User: Here are a target, gamma-glutamylcyclotransferase from Pleosporales, and a 63-residue minibinder.

Target: MSQTPLIPPPQPGTLYFGYGSNLWLHQMAQRCPTSSYLGVARLGNYTWQINTRGYANVVPSPSTNSSSSTTTTSEPHNYSNEVYGLVYSLLPSDEQHLDINEGVPIAYVKAHLRCEFWPGTLEDRVNASEPAPESREMLVYIDHKRTSPGKPREEYVYRMNEGIRDAVALGVPEGESEPF

Starting design: MKLTEDDLYKRAKNLYKQMKEILDNGKDDEELKKLRKEFQKVVKRIKKRGQENEKIEEDFFKR

How does the binder sit?

Model: All structures and outcomes here are computed predictions, so real binding may differ. The binder's two helices rest L23, L32 and R36 against the target's I100, and Q40 and V43 against its P105 and I106. The binder's tail runs past the target's R53, K145 and R146. It ends in R63, which nestles among the target's Y19, Y55 and Y108 and forms a salt bridge with its E102. This design is our initial reference.

User: Take R to F at position 36, Q to L at 40, V to T at 42 and R to Q at 63. R36 pairs with the target's D99, Q40 hydrogen-bonds to its V104 backbone, V42 has no stable contact, and R63 pairs with its E102. Better, worse or tie?

Model: A predicted tie. Both salt bridges go, but F36, L40 and Q63 still touch the target, perhaps enough to compensate. The reference stays.

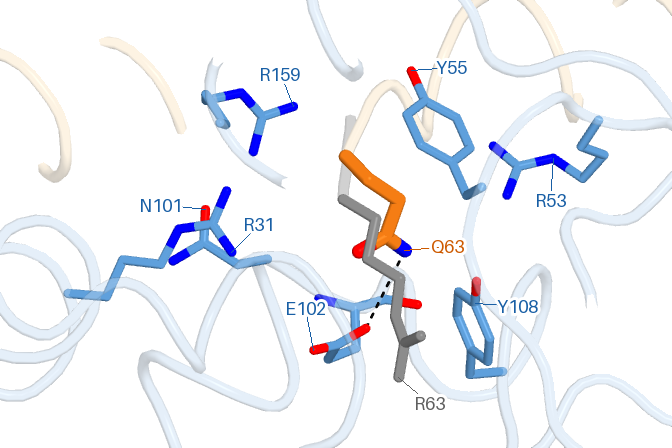
R to Q at position 63 near the target's Y55, E102 and Y108, with the old side chain gray, the new orange and target residues blue. Throughout, dashed lines are the polar contacts of just the one model drawn; the text goes by what most predictions agree on, which may be fewer bonds.

User: Consider L to E at position 23, R to V at 36, E to M at 57 and E to A at 58. L23 and R36 touch the target's I100, E57 pairs with its R53, K145 and R146, and E58 with its R153. Is this a better or worse binder?

Model: A worse one, as modelled, with no reliable placement on the target. Losing several salt bridges and putting a charge beside the target's I100 could both contribute.

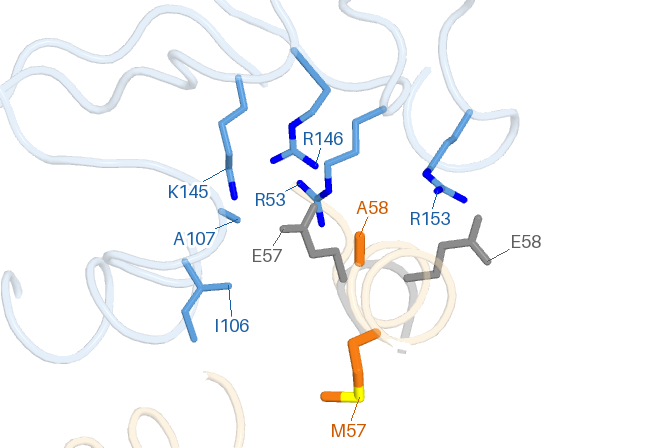
E to M at position 57 and E to A at 58, overlaid on the earlier pose near the target's R53, R146 and R153.

User: What's the verdict on L to V at position 32, F to L at 61 and R to D at 63? L32 touches the target's Q96 and I100, F61 its G103, I106 and A107, and R63 its E102.

Model: Unfavorable: weaker predicted binding, and an uncertain pose. Two nonpolar side chains shrink, and an acid may clash with the target's acidic E102.

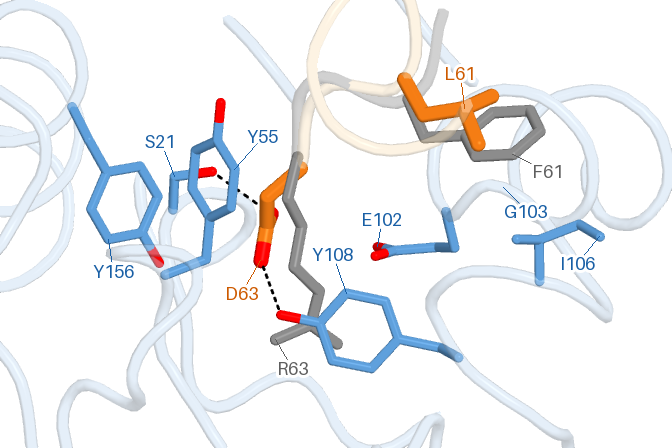
R to D at position 63 and F to L at 61, near the target's E102 and I106.

User: Do E to D at position 58 and R to M at 63 improve on the reference? The old residues pair with the target's R153 and E102, respectively.

Model: No, they are predicted to be roughly equal. D58 pairs with the target's R53 instead, and M63 still lies against its Y55 and Y108. A long neutral side chain seems tolerable there.

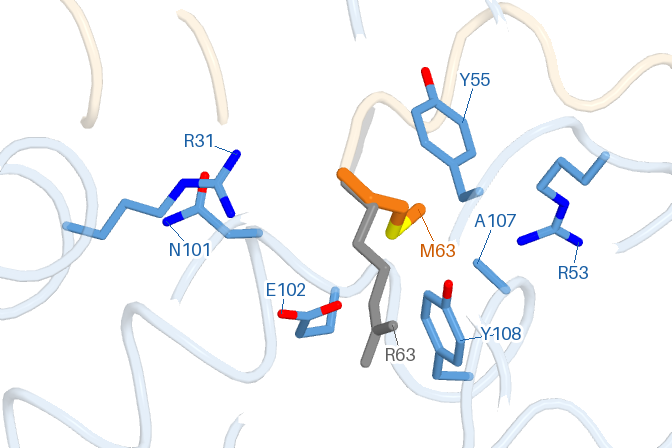
R to M at position 63, near the target's Y55, E102 and Y108.

User: Do L to T at position 32 and F to E at 61 weaken binding? L32 touches the target's I100, and F61 its I106 and A107.

Model: Yes, binding is expected to weaken, and no dependable pose emerges. Both mutations bring polar groups to largely nonpolar surfaces, a plausible cost.

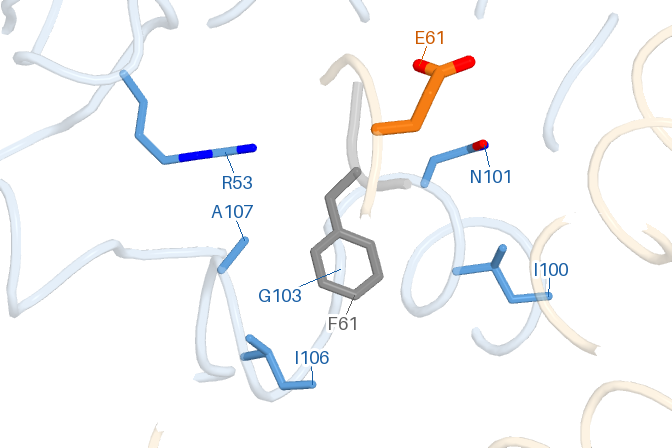
F to E at position 61, near the target's G103, I106 and A107.

User: K33 only grazes the target's Q96. Tag K to A at position 33 as better, worse or tie.

Model: A tie in the prediction, although the variant's pose is uncertain. The lysine probably contributes little.

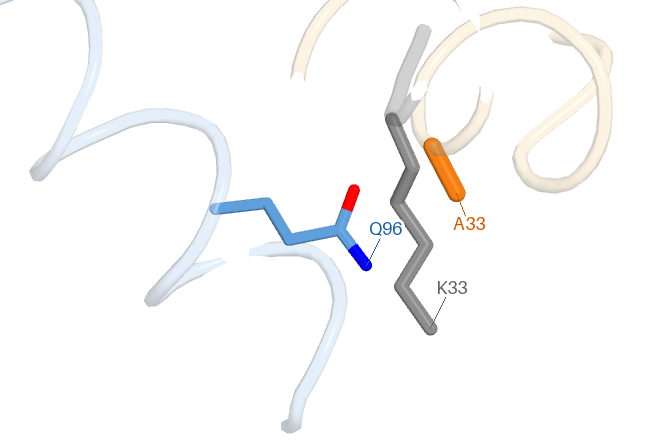
K to A at position 33, beside the target's Q96.

User: K27, in the loop between the binder's helices, has no lasting contact. Does K to F at position 27 make a better or worse binder?

Model: A better predicted binder, and the new reference. F27 settles against the target's P33 and H97, while the binder's Y16, M19 and D29 gain contacts nearby. Proline and histidine rings suit an aromatic partner, which likely explains the gain.

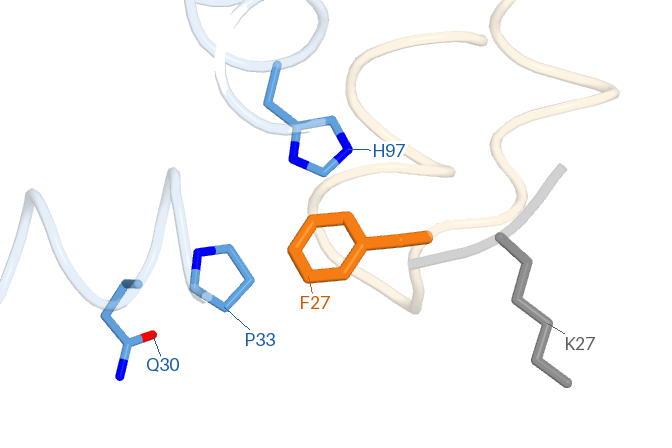
K to F at position 27, near the target's Q30, P33 and H97.

User: What's the verdict on E to D at position 57, E to L at 58, F to P at 61 and R to Q at 63? E57 pairs with the target's R146, E58's backbone bonds to its R153, F61 touches its I106, and R63 pairs with its E102.

Model: Indifferent: no real predicted change. D57 keeps the salt bridge, while L58 and P61 make little contact and Q63 loses the charge pair. The binder's F60 now meets the target's I106, possibly standing in for F61.

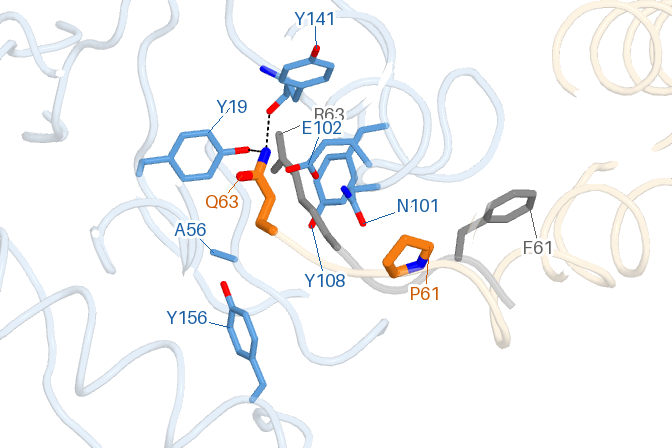
R to Q at position 63 and F to P at 61, with the old binder overlaid on the new pose near the target's E102 and Y108.

User: Are N to V at position 53 and F to M at 61 an improvement? The binder's N53 has no regular partner, and F61 touches the target's G103, I106 and A107.

Model: Yes, a predicted improvement, and both carry forward. V53 reaches the target's I106, and M61 keeps contact with it and G103. Extra nonpolar cover may help, though neither mutation can be credited alone.

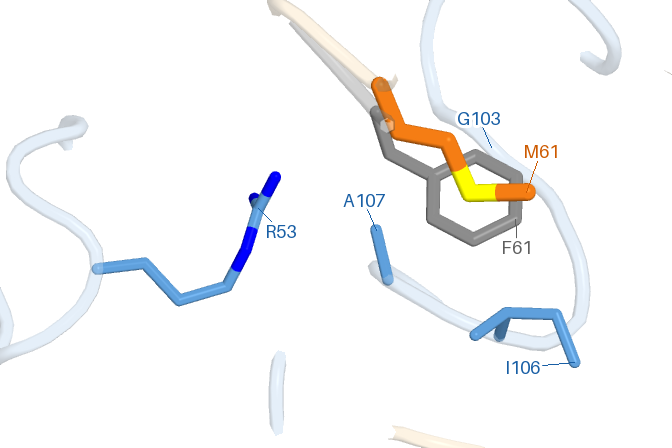
F to M at position 61, near the target's G103, I106 and A107.

User: Do F to Y at position 27 and R to E at 63 weaken binding? F27 touches the target's P33 and H97, and R63 pairs with its E102.

Model: Yes, the modelled binding is weaker. Y27 keeps its contacts and adds a hydrogen bond. E63 gains hydrogen bonds too, but sits near the target's E102, making repulsion the likelier cause.

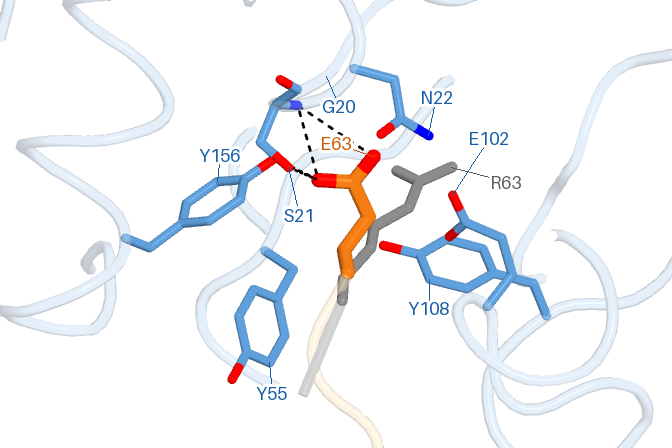
R to E at position 63, near the target's S21, E102 and Y156.

User: Tag Q to E at position 18 with Q to L at 40. Neither glutamine holds a steady contact in this reference.

Model: Better, by prediction, and both are kept. E18 stays clear of the target, while L40 leans on its P105. That nonpolar contact may help, though the mutations come together.

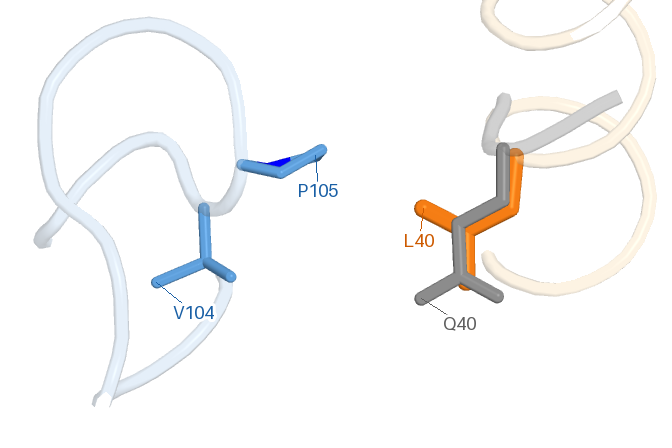
Q to L at position 40, beside the target's V104 and P105.

User: K62 brushes the target's Y55, N101 and E155. Does K to D at position 62 make a better or worse binder?

Model: A worse one, as computed. D62 makes backbone hydrogen bonds with the target's R31 and N101, but the binder's D59 and M61 lose bonds to the target's R153 and R53. The tail's rearrangement may cost more than it gains.

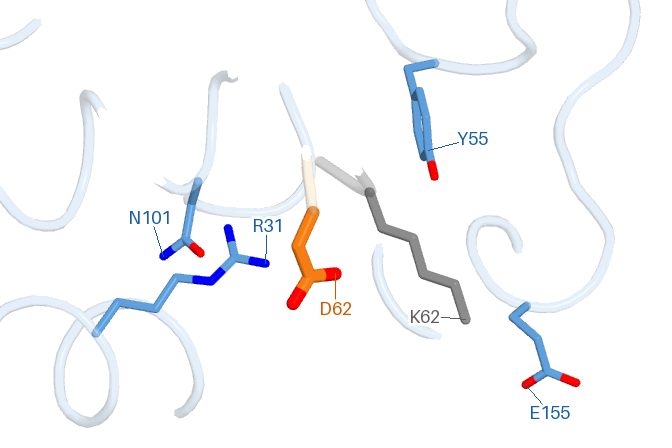
K to D at position 62, near the target's R31, Y55 and N101.

User: What's the verdict on L to F at position 23 and E to A at 57? L23 touches the target's H97 and I100, and E57 pairs with its R53 and R146.

Model: Strongly unfavorable: much weaker predicted binding. F23 keeps its contacts, but A57 cannot form salt bridges, and the binder's L40 leaves the target's P105. Either lost charge pairing or the bulkier ring could be responsible.

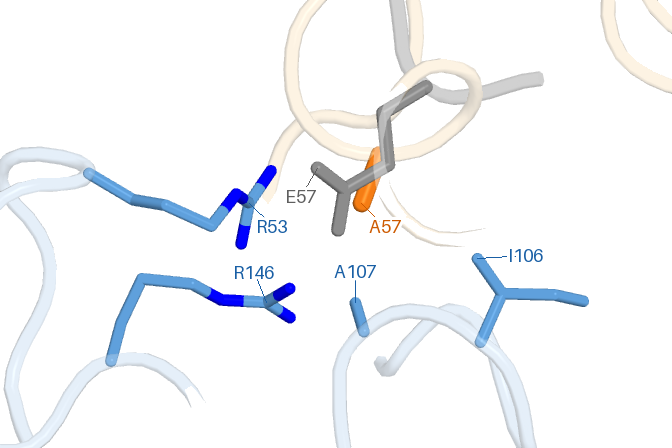
E to A at position 57, near the target's R53, I106 and R146.

User: Take R to Y at position 36, R to E at 45, E to L at 58 and K to D at 62. R36 touches the target's D99 and bonds to its V104 backbone, K62 skims its Y55, and R45 and E58 lack steady partners. Is this an improvement?

Model: Yes, by prediction, and all four join the reference. Y36 keeps the backbone bond, L58 meets the target's I106, and E45 makes no stable contact. D62 now forms a salt bridge with the target's R31. Since it hurts alone, its value may depend on the accompanying mutations.

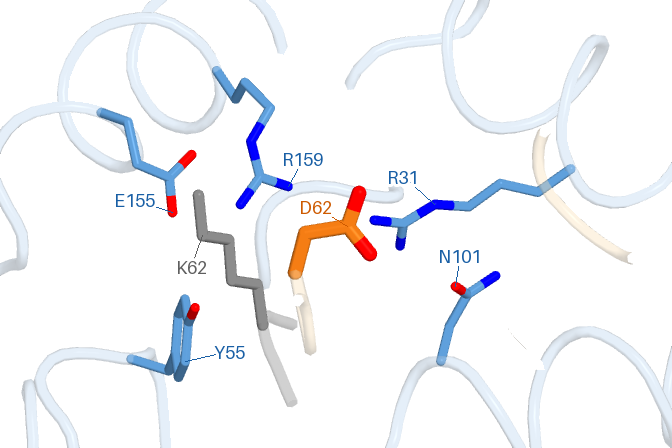
K to D at position 62, near the target's R31, N101 and R159.

User: M61 now rests on the target's Y55 and A107. Does M to E at position 61 weaken binding?

Model: Yes, weaker binding is expected. E61 makes backbone hydrogen bonds but loses that packing, and the binder's R63 loses some contacts. As with the earlier glutamate here, an acid seems a poor match.

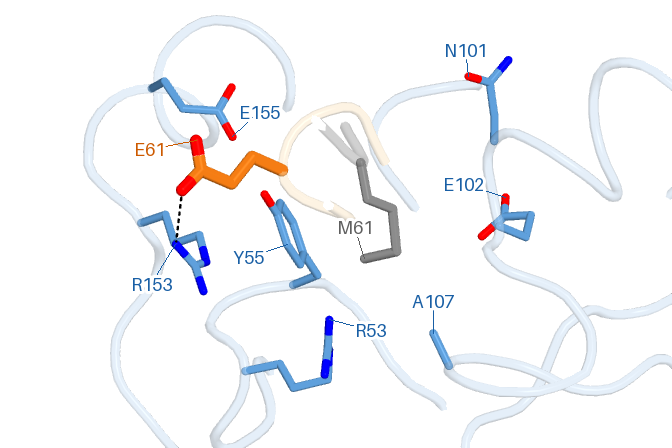
M to E at position 61, near the target's Y55, E102 and A107.

User: Tag D to E at position 7, K to R at 48 and E to D at 54. Only E54 has a steady partner, the target's K145.

Model: Better in the prediction, so all three carry forward. E7 and R48 remain out of contact, while D54 pairs with the target's K145 and R146. The shorter acid may fit this basic patch better, though it is not tested alone.

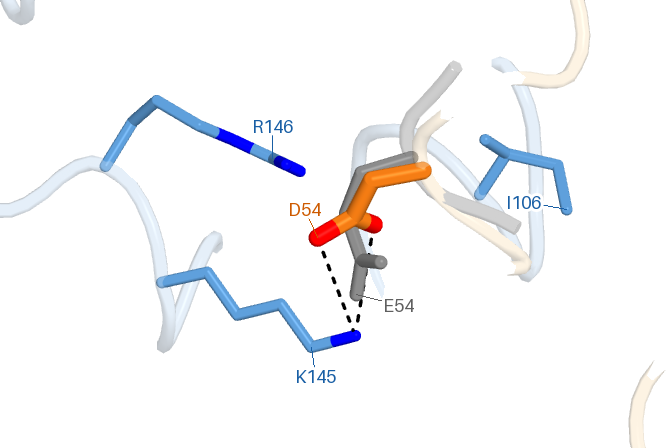
E to D at position 54, near the target's K145 and R146.

User: Do E to D at position 57, L to D at 58 and D to K at 62 make a better or worse binder? E57 now lacks a steady partner, L58 touches the target's I106, and D62 pairs with its R31.

Model: A worse predicted binder. D57 gains a salt bridge to the target's R53, but D58 leaves its I106 and K62 loses its R31. The losses probably outweigh the gain.

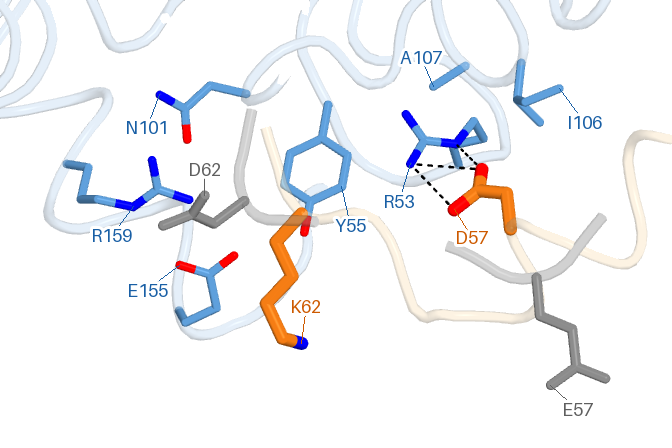
D to K at position 62 and E to D at 57, near the target's R53, Y55 and N101.

User: What's the verdict on L to K at position 40 and D to W at 54? L40 touches the target's P105, and D54 pairs with its K145 and R146.

Model: Very unfavorable: far weaker modelled binding. K40 makes no lasting contact and W54 hardly reaches the target. Losing a nonpolar contact and both salt bridges together likely explains the drop.

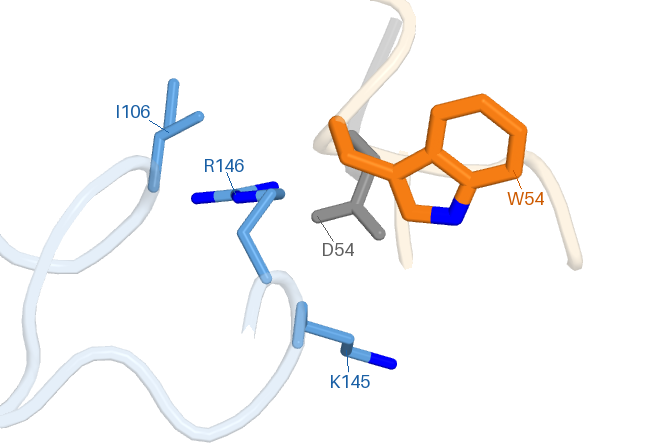
D to W at position 54, near the target's I106, K145 and R146.

User: Which design is best overall, and what does this target want?

Model: The best is the reference that gains E7, R48 and D54. It is predicted to bind far better than the start, with a confidently modelled interface.

Final design: MKLTEDELYKRAKNLYKEMKEILDNGFDDEELKKLYKEFLKVVKEIKRRGQEVDKIELDFMDR

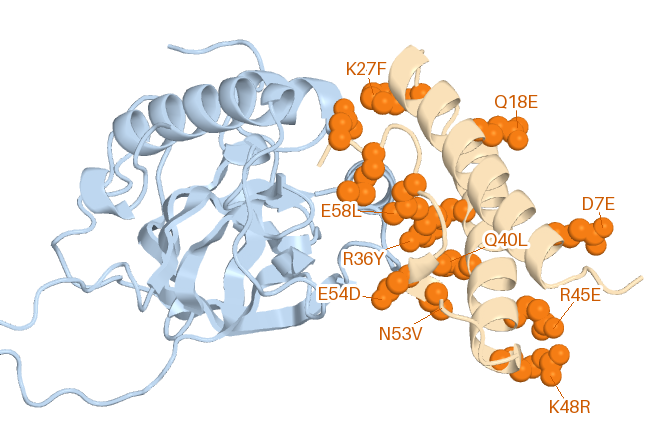
The final complex, with the target pale blue, the binder pale orange and side chains that differ from the start as orange spheres.

The predictions favor an aromatic ring at binder position 27, against the target's P33 and H97, the one gain traced to a single mutation. They also favor nonpolar side chains at binder positions 23 and 32 over the target's I100, at 40 on its P105, at 43, 53, 56 and 58 around its I106, and at 61 by its Y55 and A107.

Charges appear to work best with a partner: binder D54 with the target's K145 and R146, binder R63 with its E102, and, depending on context, binder D62 with its R31. The predictions argue against an acid at binder position 61 and, less certainly because those mutations come in groups, against acids at 63, polar replacements at 23, 32 or 40, and a bulky ring at 54.